Substitutions in a nanobody against TusC

The target is the sulfurtransferase complex subunit TusC from Alteromonadaceae.

Target sequence: MATLLIRQTHSPYDSSDASEGLDFALGATNFGHNVIVLFSGRGVLQLLNNQAPPAGTKNHAKRLNLLPLYDIEKCYVCSRSLTDFFPAALSDPTLLMNVVKPIETKEIASLLSQVDHVVTF

Starting nanobody, numbered sequentially along the chain like the target: QVQLVETGGGLVQAGGSLRLSCAASGNIVRFHPMGWFRQAPGKQRELVAAINSAGREKYADSVKGRFTISRDNTKGSVYLQMNSLKPEDTAVYYCAAVYMTSEIDYEEYWGRGTQVTVSS

The two are predicted to dock like this:
Amino acid sequence: MATLLIRQTHSPYDSSDASEGLDFALGATNFGHNVIVLFSGRGVLQLLNNQAPPAGTKNHAKRLNLLPLYDIEKCYVCSRSLTDFFPAALSDPTLLMNVVKPIETKEIASLLSQVDHVVTF
Amino acid sequence: QVQLVETGGGLVQAGGSLRLSCAASGNIVRFHPMGWFRQAPGKQRELVAAINSAGREKYADSVKGRFTISRDNTKGSVYLQMNSLKPEDTAVYYCAAVYMTSEIDYEEYWGRGTQVTVSS
Repeated sequence: MATLLIRQTHSPYDSSDASEGLDFALGATNFGHNVIVLFSGRGVLQLLNNQAPPAGTKNHAKRLNLLPLYDIEKCYVCSRSLTDFFPAALSDPTLLMNVVKPIETKEIASLLSQVDHVVTF
Repeated sequence: QVQLVETGGGLVQAGGSLRLSCAASGNIVRFHPMGWFRQAPGKQRELVAAINSAGREKYADSVKGRFTISRDNTKGSVYLQMNSLKPEDTAVYYCAAVYMTSEIDYEEYWGRGTQVTVSS
């Protein structure tokens, strides 16, 4: 068993990276790993509550709401990235999905030093 | 096509009990986690309880000791026994399940929801 940090750095729906990162996180728990998810950069746009996905695609927000079913409870969002890429959530917290907890840059650095592997999507 | 259908909701007085049922077409309960979520008006959907294929249960802090999740693997059904209900439990309750279509691909299913209203 390893502790993996999955970094989500891409917006939803622009490419397959966001979906692939989520699939990887879920698969890692099936193999018995401890999984932590961190949303940073444009990845914070995945956290828009109540998304309207493109036709024929899965609703990414509904997928993220299922993380607790796989015991993925440590889900974080970089506070600086919210300021830079999703500032509306700072004014209206209901826009941000409640499955994540904001963390600061120094907390992220501490987290990175504690995990066994970092996989970025 | 897999469908999740919730039943058992309704109006109940505070302190009362309800039992929610979720029936799934197909055999998805056997190999995947299932759970109950709820959403009150103006609030985001939140996990209430979950049960995995090995039978491990998980509960939101707000319902621990009052709610019990259980599963019938032979029927593909999951249940939520809700005791000591409070007005704060008023919400639409949704069944959800995750089904693995390949080693790395997952399909997510949500029910349509059942209303639970707890009057004071």

All structures and binding effects described here were computed, not measured.

The first trial made Met34Trp in the nanobody's CDR1, and predicted binding was essentially unchanged. Methionine had only grazed target Leu69, and the larger tryptophan did the same, suggesting that this side chain contributed little to the interface. The starting design remained the incumbent, the best design so far.

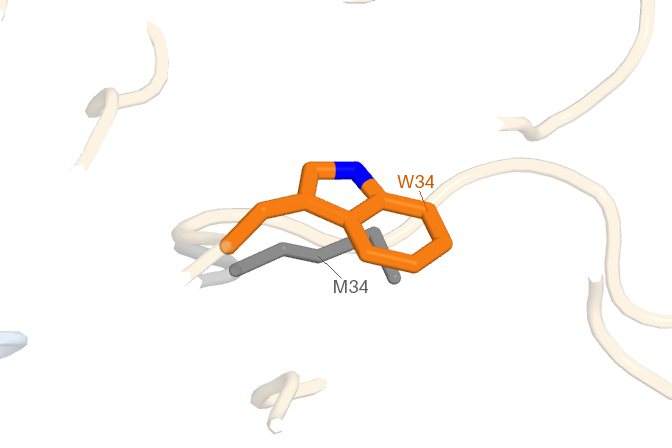
Met34Trp, with no target residue near enough to draw; close-ups show old side chains in gray, new ones in orange and target residues in blue. Dashes in these pictures mark polar contacts in a single prediction; the description keeps to bonds found in a majority of the models.

Ala96Tyr, at the base of CDR3, was predicted to bind far more weakly. The alanine had lain at the edge of contact with target Leu66 and Leu69, whereas the variant could not be placed reliably on the target. A phenol ring may have needed more room than that spot offered.

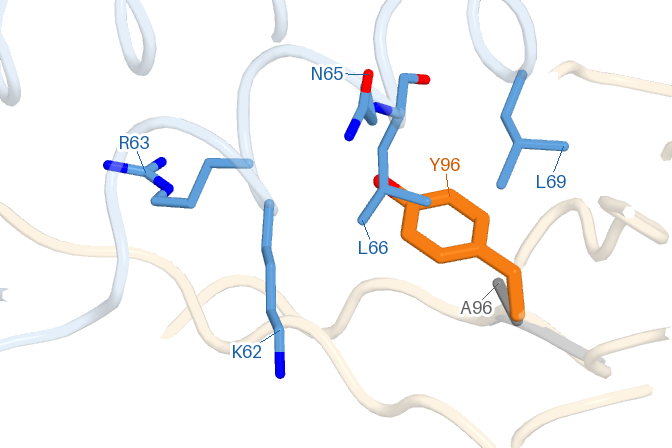
Ala96Tyr overlaid on the incumbent's pose, with target Lys62, Arg63, Asn65, Leu66 and Leu69.

With Pro33Ile + Gly35Asp in CDR1, predicted binding was much weaker. Pro33 had rested against target Leu69 and Gly35 had just reached it, but the variant had no dependable binding mode. Losing proline's rigidity or bringing a charge up to a leucine could each have been costly; the trial did not separate them.

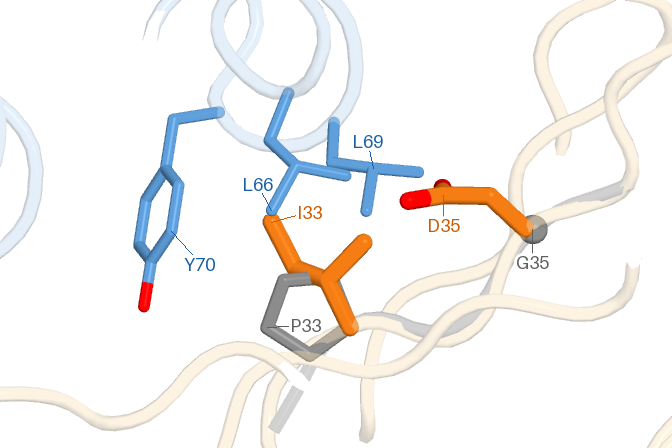
Pro33Ile + Gly35Asp overlaid on the incumbent's pose, with target Leu66, Leu69 and Tyr70.

Lys58Tyr in CDR2 left predicted binding far weaker. The nanobody's lysine had formed salt bridges with target Asp71 and Glu73 and a hydrogen bond to the backbone of target Pro68. Tyrosine offered no charge and a broad, stiff ring, and the model found no convincing place for the variant.

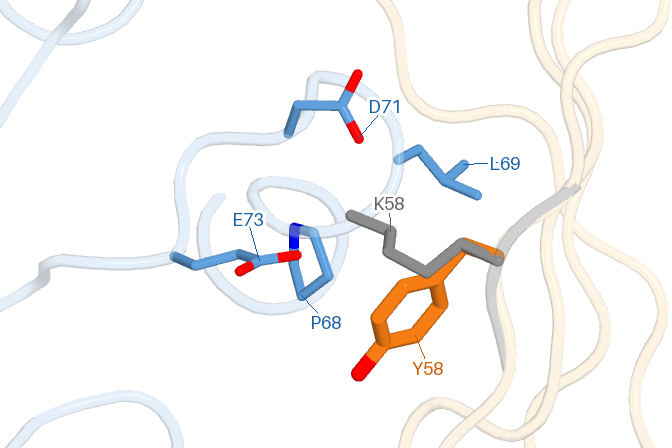
Lys58Tyr overlaid on the incumbent's pose, with target Pro68, Leu69, Asp71 and Glu73.

The CDR3 pair Ile104Gly + Glu108Ala was predicted to bind more weakly. Ile104 had brushed target Asp23, and glycine made no lasting contact. Ala108 kept the glutamate's packing against target Arg63 and Leu66 but lost its salt bridges to target Lys58 and Arg63. New contacts from nanobody Tyr106 and Glu107 apparently did not compensate, though either substitution could have caused the decline.

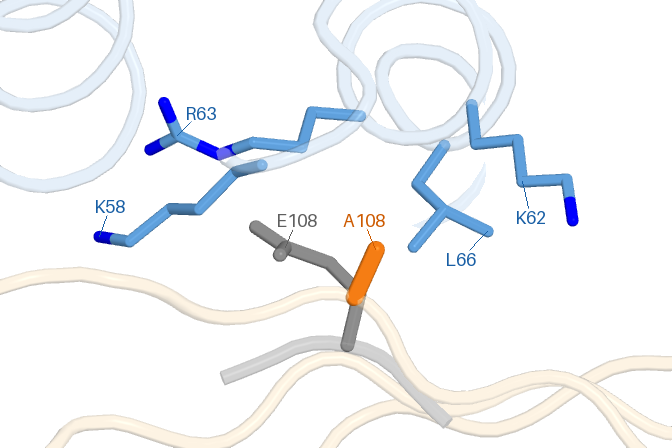
Glu108Ala, with target Lys58, Lys62, Arg63 and Leu66.

Glu108Gly alone gave much weaker predicted binding, and the complex became uncertain. Glycine removed the charge together with all the side-chain atoms that had lain against target Arg63 and Leu66. It may also have made CDR3 more flexible.

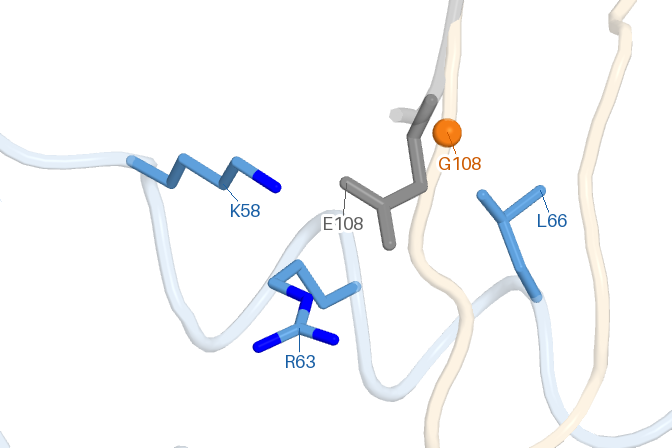
Glu108Gly overlaid on the incumbent's pose, with target Lys58, Arg63 and Leu66.

Glu108Met was predicted to bind more tightly and became the incumbent. Methionine gave up the salt bridges and settled against target Asn65, Leu66 and Leu69. Nanobody Phe37 and Trp110 lost touch with Leu66, while the backbone of nanobody Arg45 gained a hydrogen bond to target Asn98. The charge at 108 was therefore dispensable. A long, flexible, nonpolar side chain seemed to suit the two leucines better, covering them in a way alanine and glycine could not.

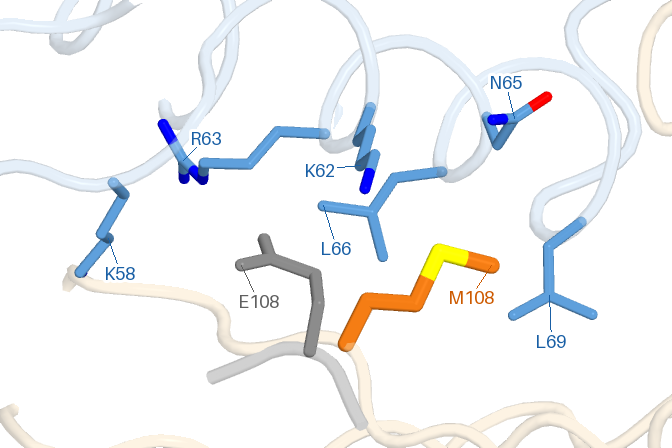
Glu108Met, with target Lys58, Lys62, Arg63, Asn65, Leu66 and Leu69.

Predicted binding became far weaker with Gly35Thr. The glycine had sat just within reach of target Leu69, and threonine left the nanobody without a well-defined position on the target. Together with the earlier aspartate, this suggested little space for a side chain here. A residue that makes almost no contact can still matter by leaving room.

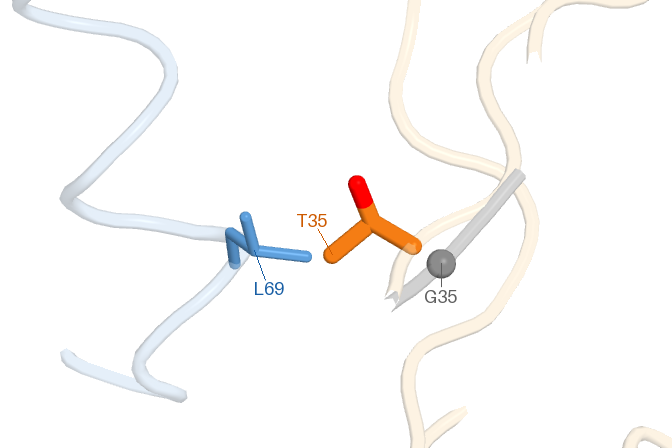
Gly35Thr overlaid on the incumbent's pose, with target Leu69.

Lys58Asn made predicted binding stronger and was carried forward with Met108. In the incumbent, the nanobody's lysine had lain against target Asp71 and Glu73, with a salt bridge to Asp71; asparagine kept only the packing on Asp71. Meanwhile, framework residues Phe37 and Leu47 gained contact with target Pro68 and Leu69, respectively. A compact polar residue may have let these nonpolar surfaces meet more closely. It also suggested that tyrosine's earlier problem had been bulk rather than lost charge.

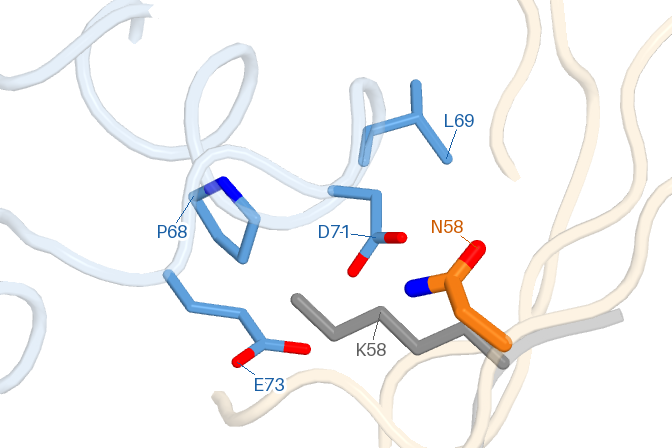
Lys58Asn, with target Pro68, Leu69, Asp71 and Glu73.

Asn58Phe + Glu107Gln was predicted to bind much more weakly, with no reliable arrangement of the two proteins. Asn58 had touched target Asp71, and Glu107 in CDR3 had formed a salt bridge with target Lys58. Another aromatic ring beside the acidic residue echoed the tyrosine trial, but the neutralized glutamate could also have been responsible.

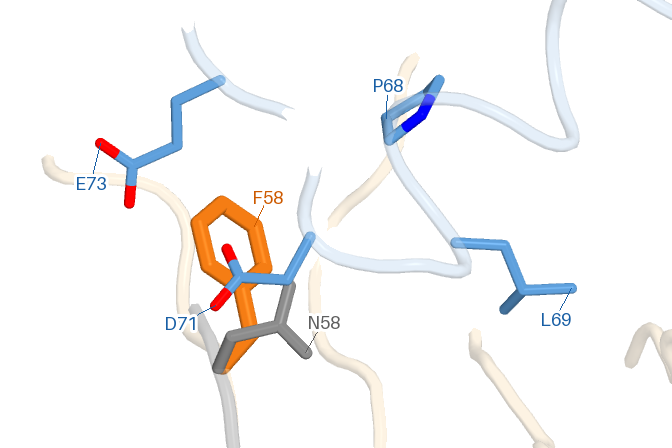
Asn58Phe overlaid on the incumbent's pose, with target Pro68, Leu69, Asp71 and Glu73.

For Tyr106Asp in CDR3, predicted binding was far weaker. Tyrosine had spread across target Asp23, Leu26 and Tyr70, with a backbone hydrogen bond involving target Arg63. Aspartate only skimmed Arg63 and Leu66, and nanobody Leu47, Glu107 and Trp110 lost contacts too. The ring appeared to be an anchor that a short, charged side chain could not replace on this partly nonpolar surface.

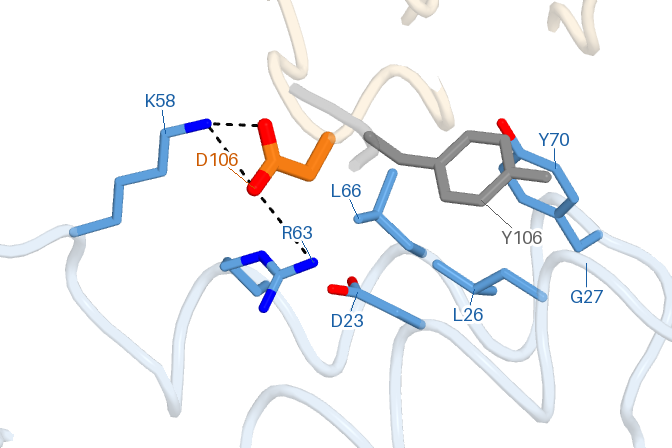
Tyr106Asp, with target Asp23, Leu26, Gly27, Lys58, Arg63, Leu66 and Tyr70.

Ile104Phe in CDR3 was predicted to bind more weakly. Like isoleucine, phenylalanine made only glancing contact with target Asp23, though it also brushed target Gly27. Elsewhere, nanobody Val98 gained packing on target Leu66 and Leu69, while nanobody His32 lost a hydrogen bond to target Tyr70 and Phe37 lost contact with target Pro68. These mixed shifts did not clearly explain the result.

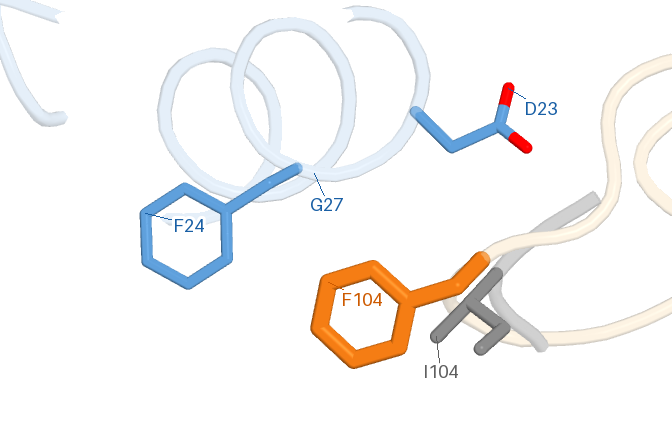
Ile104Phe, with target Asp23, Phe24 and Gly27.

The charge reversal Asp105Arg in CDR3 gave stronger predicted binding, and it joined Asn58 and Met108 in the incumbent. Aspartate had formed a salt bridge with target Lys58 but sat near the like charge of target Asp23. Arginine packed against Asp23 and target Arg63 and hydrogen-bonded to target Ser19, while nanobody Tyr106 gained contact with target Gly27. Relieving the repulsion between acids and adding packing probably outweighed the costs: a positive charge near Arg63, and the loss of the salt bridges from both 105 and Glu107 to target Lys58.

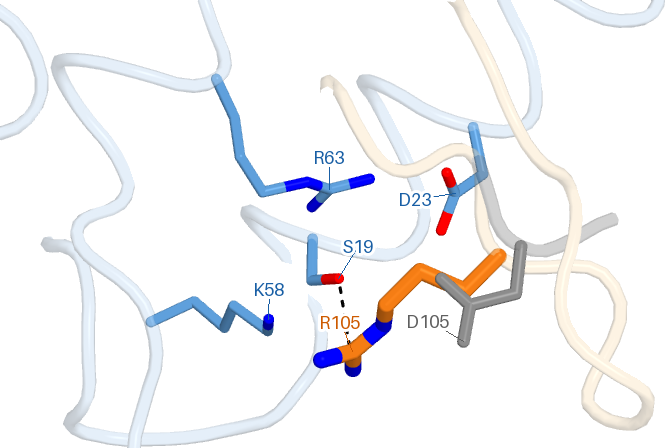
Asp105Arg, with target Ser19, Asp23, Lys58 and Arg63.

Met108Gly was predicted to bind far more weakly. The methionine that had covered target Asn65, Leu66 and Leu69 was gone, and the variant had no trustworthy placement. Glycine had now fared badly in place of both glutamate and methionine, supporting the inference that this position needed a substantial side chain.

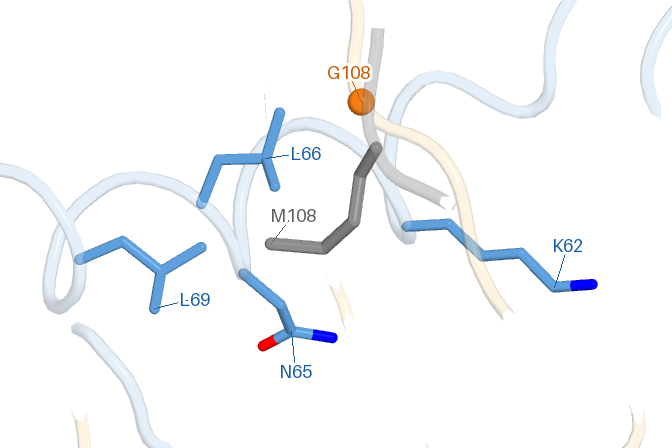
Met108Gly, with target Lys62, Asn65, Leu66 and Leu69.

Arg105Gln + Glu107Lys made predicted binding much weaker and left the binding mode unresolved. Arg105 had contacted target Ser19, Asp23 and Arg63, and Glu107 had lain against target Lys58. Glutamine removed a positive charge beside an acid, while lysine introduced one beside another lysine. Both were plausible penalties, and neither was tested alone.

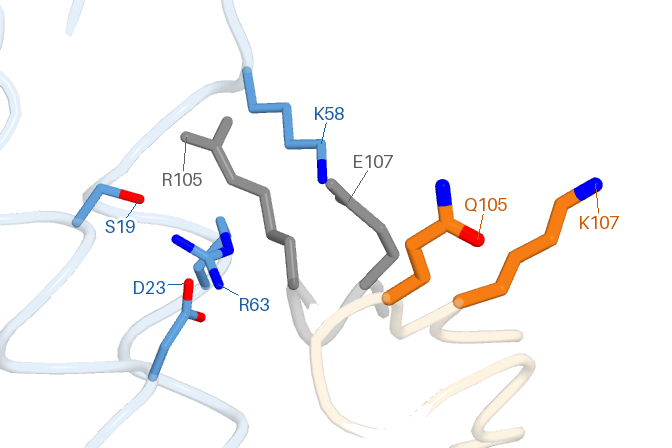
Arg105Gln + Glu107Lys, with target Ser19, Asp23, Lys58 and Arg63.

With Val98Ile + Tyr106Arg in CDR3, predicted binding was again far weaker. Val98 had touched target Leu66 and Tyr70, and Tyr106 had covered target Asp23, Leu26, Gly27 and Tyr70. The variant could not be positioned with any assurance. Losing the ring was a likely cause given the earlier aspartate at 106, but crowding by isoleucine could not be excluded.

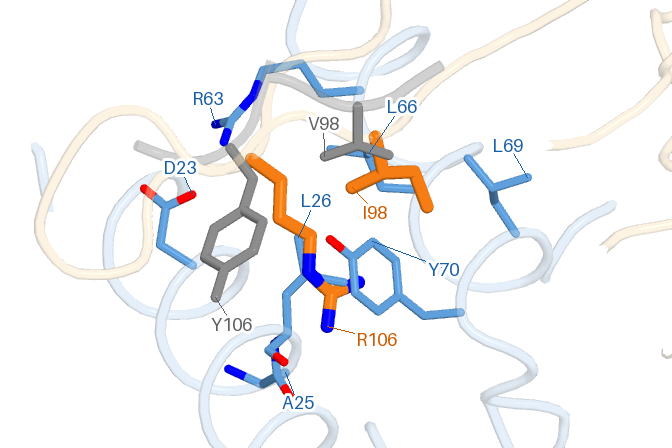
Val98Ile + Tyr106Arg overlaid on the incumbent's pose, with target Asp23, Ala25, Leu26, Arg63, Leu66, Leu69 and Tyr70.

Ala50Glu in CDR2 was predicted to bind more weakly. Glutamate preserved the alanine's packing against target Leu69 but brought its carboxylate close to target Asp71. Repulsion between the acids was the simplest explanation.

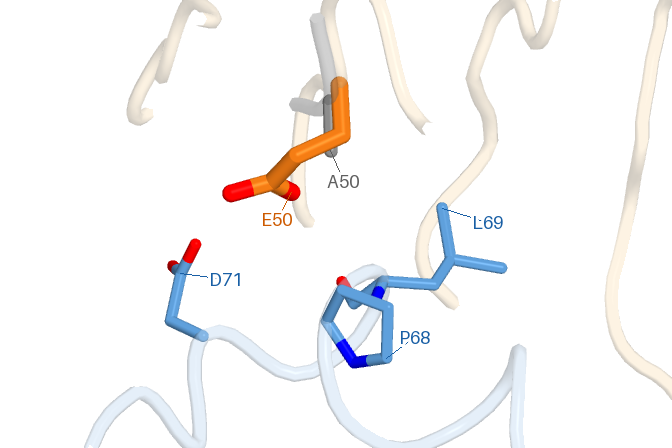
Ala50Glu, with target Pro68, Leu69 and Asp71.

Val98Ser + Tyr99Ser in CDR3 made predicted binding stronger and became the incumbent. Valine had packed against target Leu66 and Tyr70; serine kept the Tyr70 contact and added a hydrogen bond to it. Neither residue at 99 engaged the target consistently. Nanobody Glu107 regained its salt bridge with target Lys58, although His32 and Arg105 lost their hydrogen bonds to target Tyr70 and Ser19, and Leu47 slipped off target Leu69. The serine hydroxyl was a plausible source of the gain, but an indirect effect of position 99 on the loop remained possible.

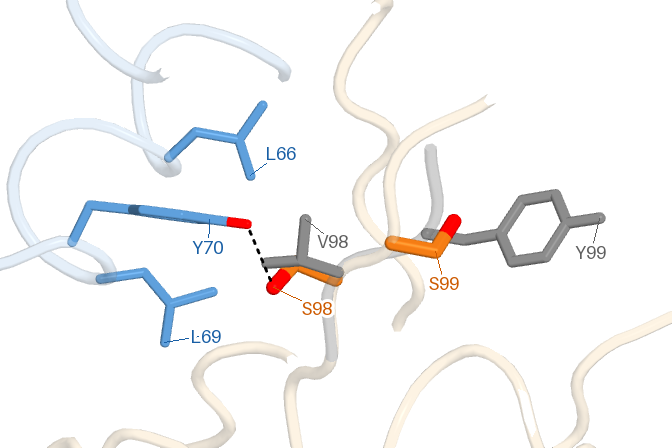
Val98Ser + Tyr99Ser, with target Leu66, Leu69 and Tyr70.

This was the best design overall, carrying Lys58Asn + Val98Ser + Tyr99Ser + Asp105Arg + Glu108Met. It was predicted to bind far more tightly than the starting nanobody, and its interface was modelled with confidence.

Final sequence: QVQLVETGGGLVQAGGSLRLSCAASGNIVRFHPMGWFRQAPGKQRELVAAINSAGRENYADSVKGRFTISRDNTKGSVYLQMNSLKPEDTAVYYCAASSMTSEIRYEMYWGRGTQVTVSS

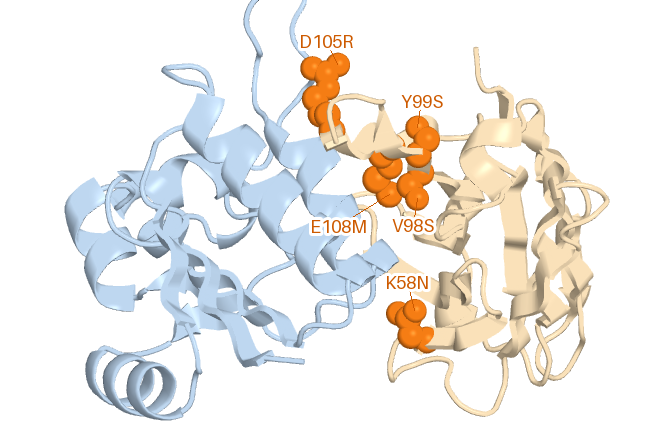
The whole final complex, with the target in pale blue, the nanobody in pale orange and the side chains that differ from the start as orange spheres.

The predictions favored a binder that covered the helical patch of target Leu66, Pro68, Leu69 and Tyr70 with well-fitted nonpolar side chains. Nanobody Met108 served this role alongside Pro33, Phe37, Leu47 and Ala50, while Tyr106 laid an aromatic ring across target Asp23, Leu26, Gly27 and Tyr70. Framework residues Gln44 and Arg45 held the loop around target Asn98, and Trp110 rested on target Asn65, though these were never varied.

Around that core, the predictions favored arginine at nanobody position 105 beside target Asp23 and compact, polar asparagine at 58 beside target Asp71, which also paired with nanobody Arg56. With less certainty, since they were only changed in pairs, they favored a small hydroxyl at 98 facing target Tyr70 and an acid at 107 facing target Lys58. They disfavored larger residues at nanobody positions 35 and 96, aromatic rings at 58 and 104, acids at 50 and 105, and loss of the side chains at 106 and 108. Salt bridges were not always worth keeping: at 58, 105 and 108, predicted binding was stronger after one was given up.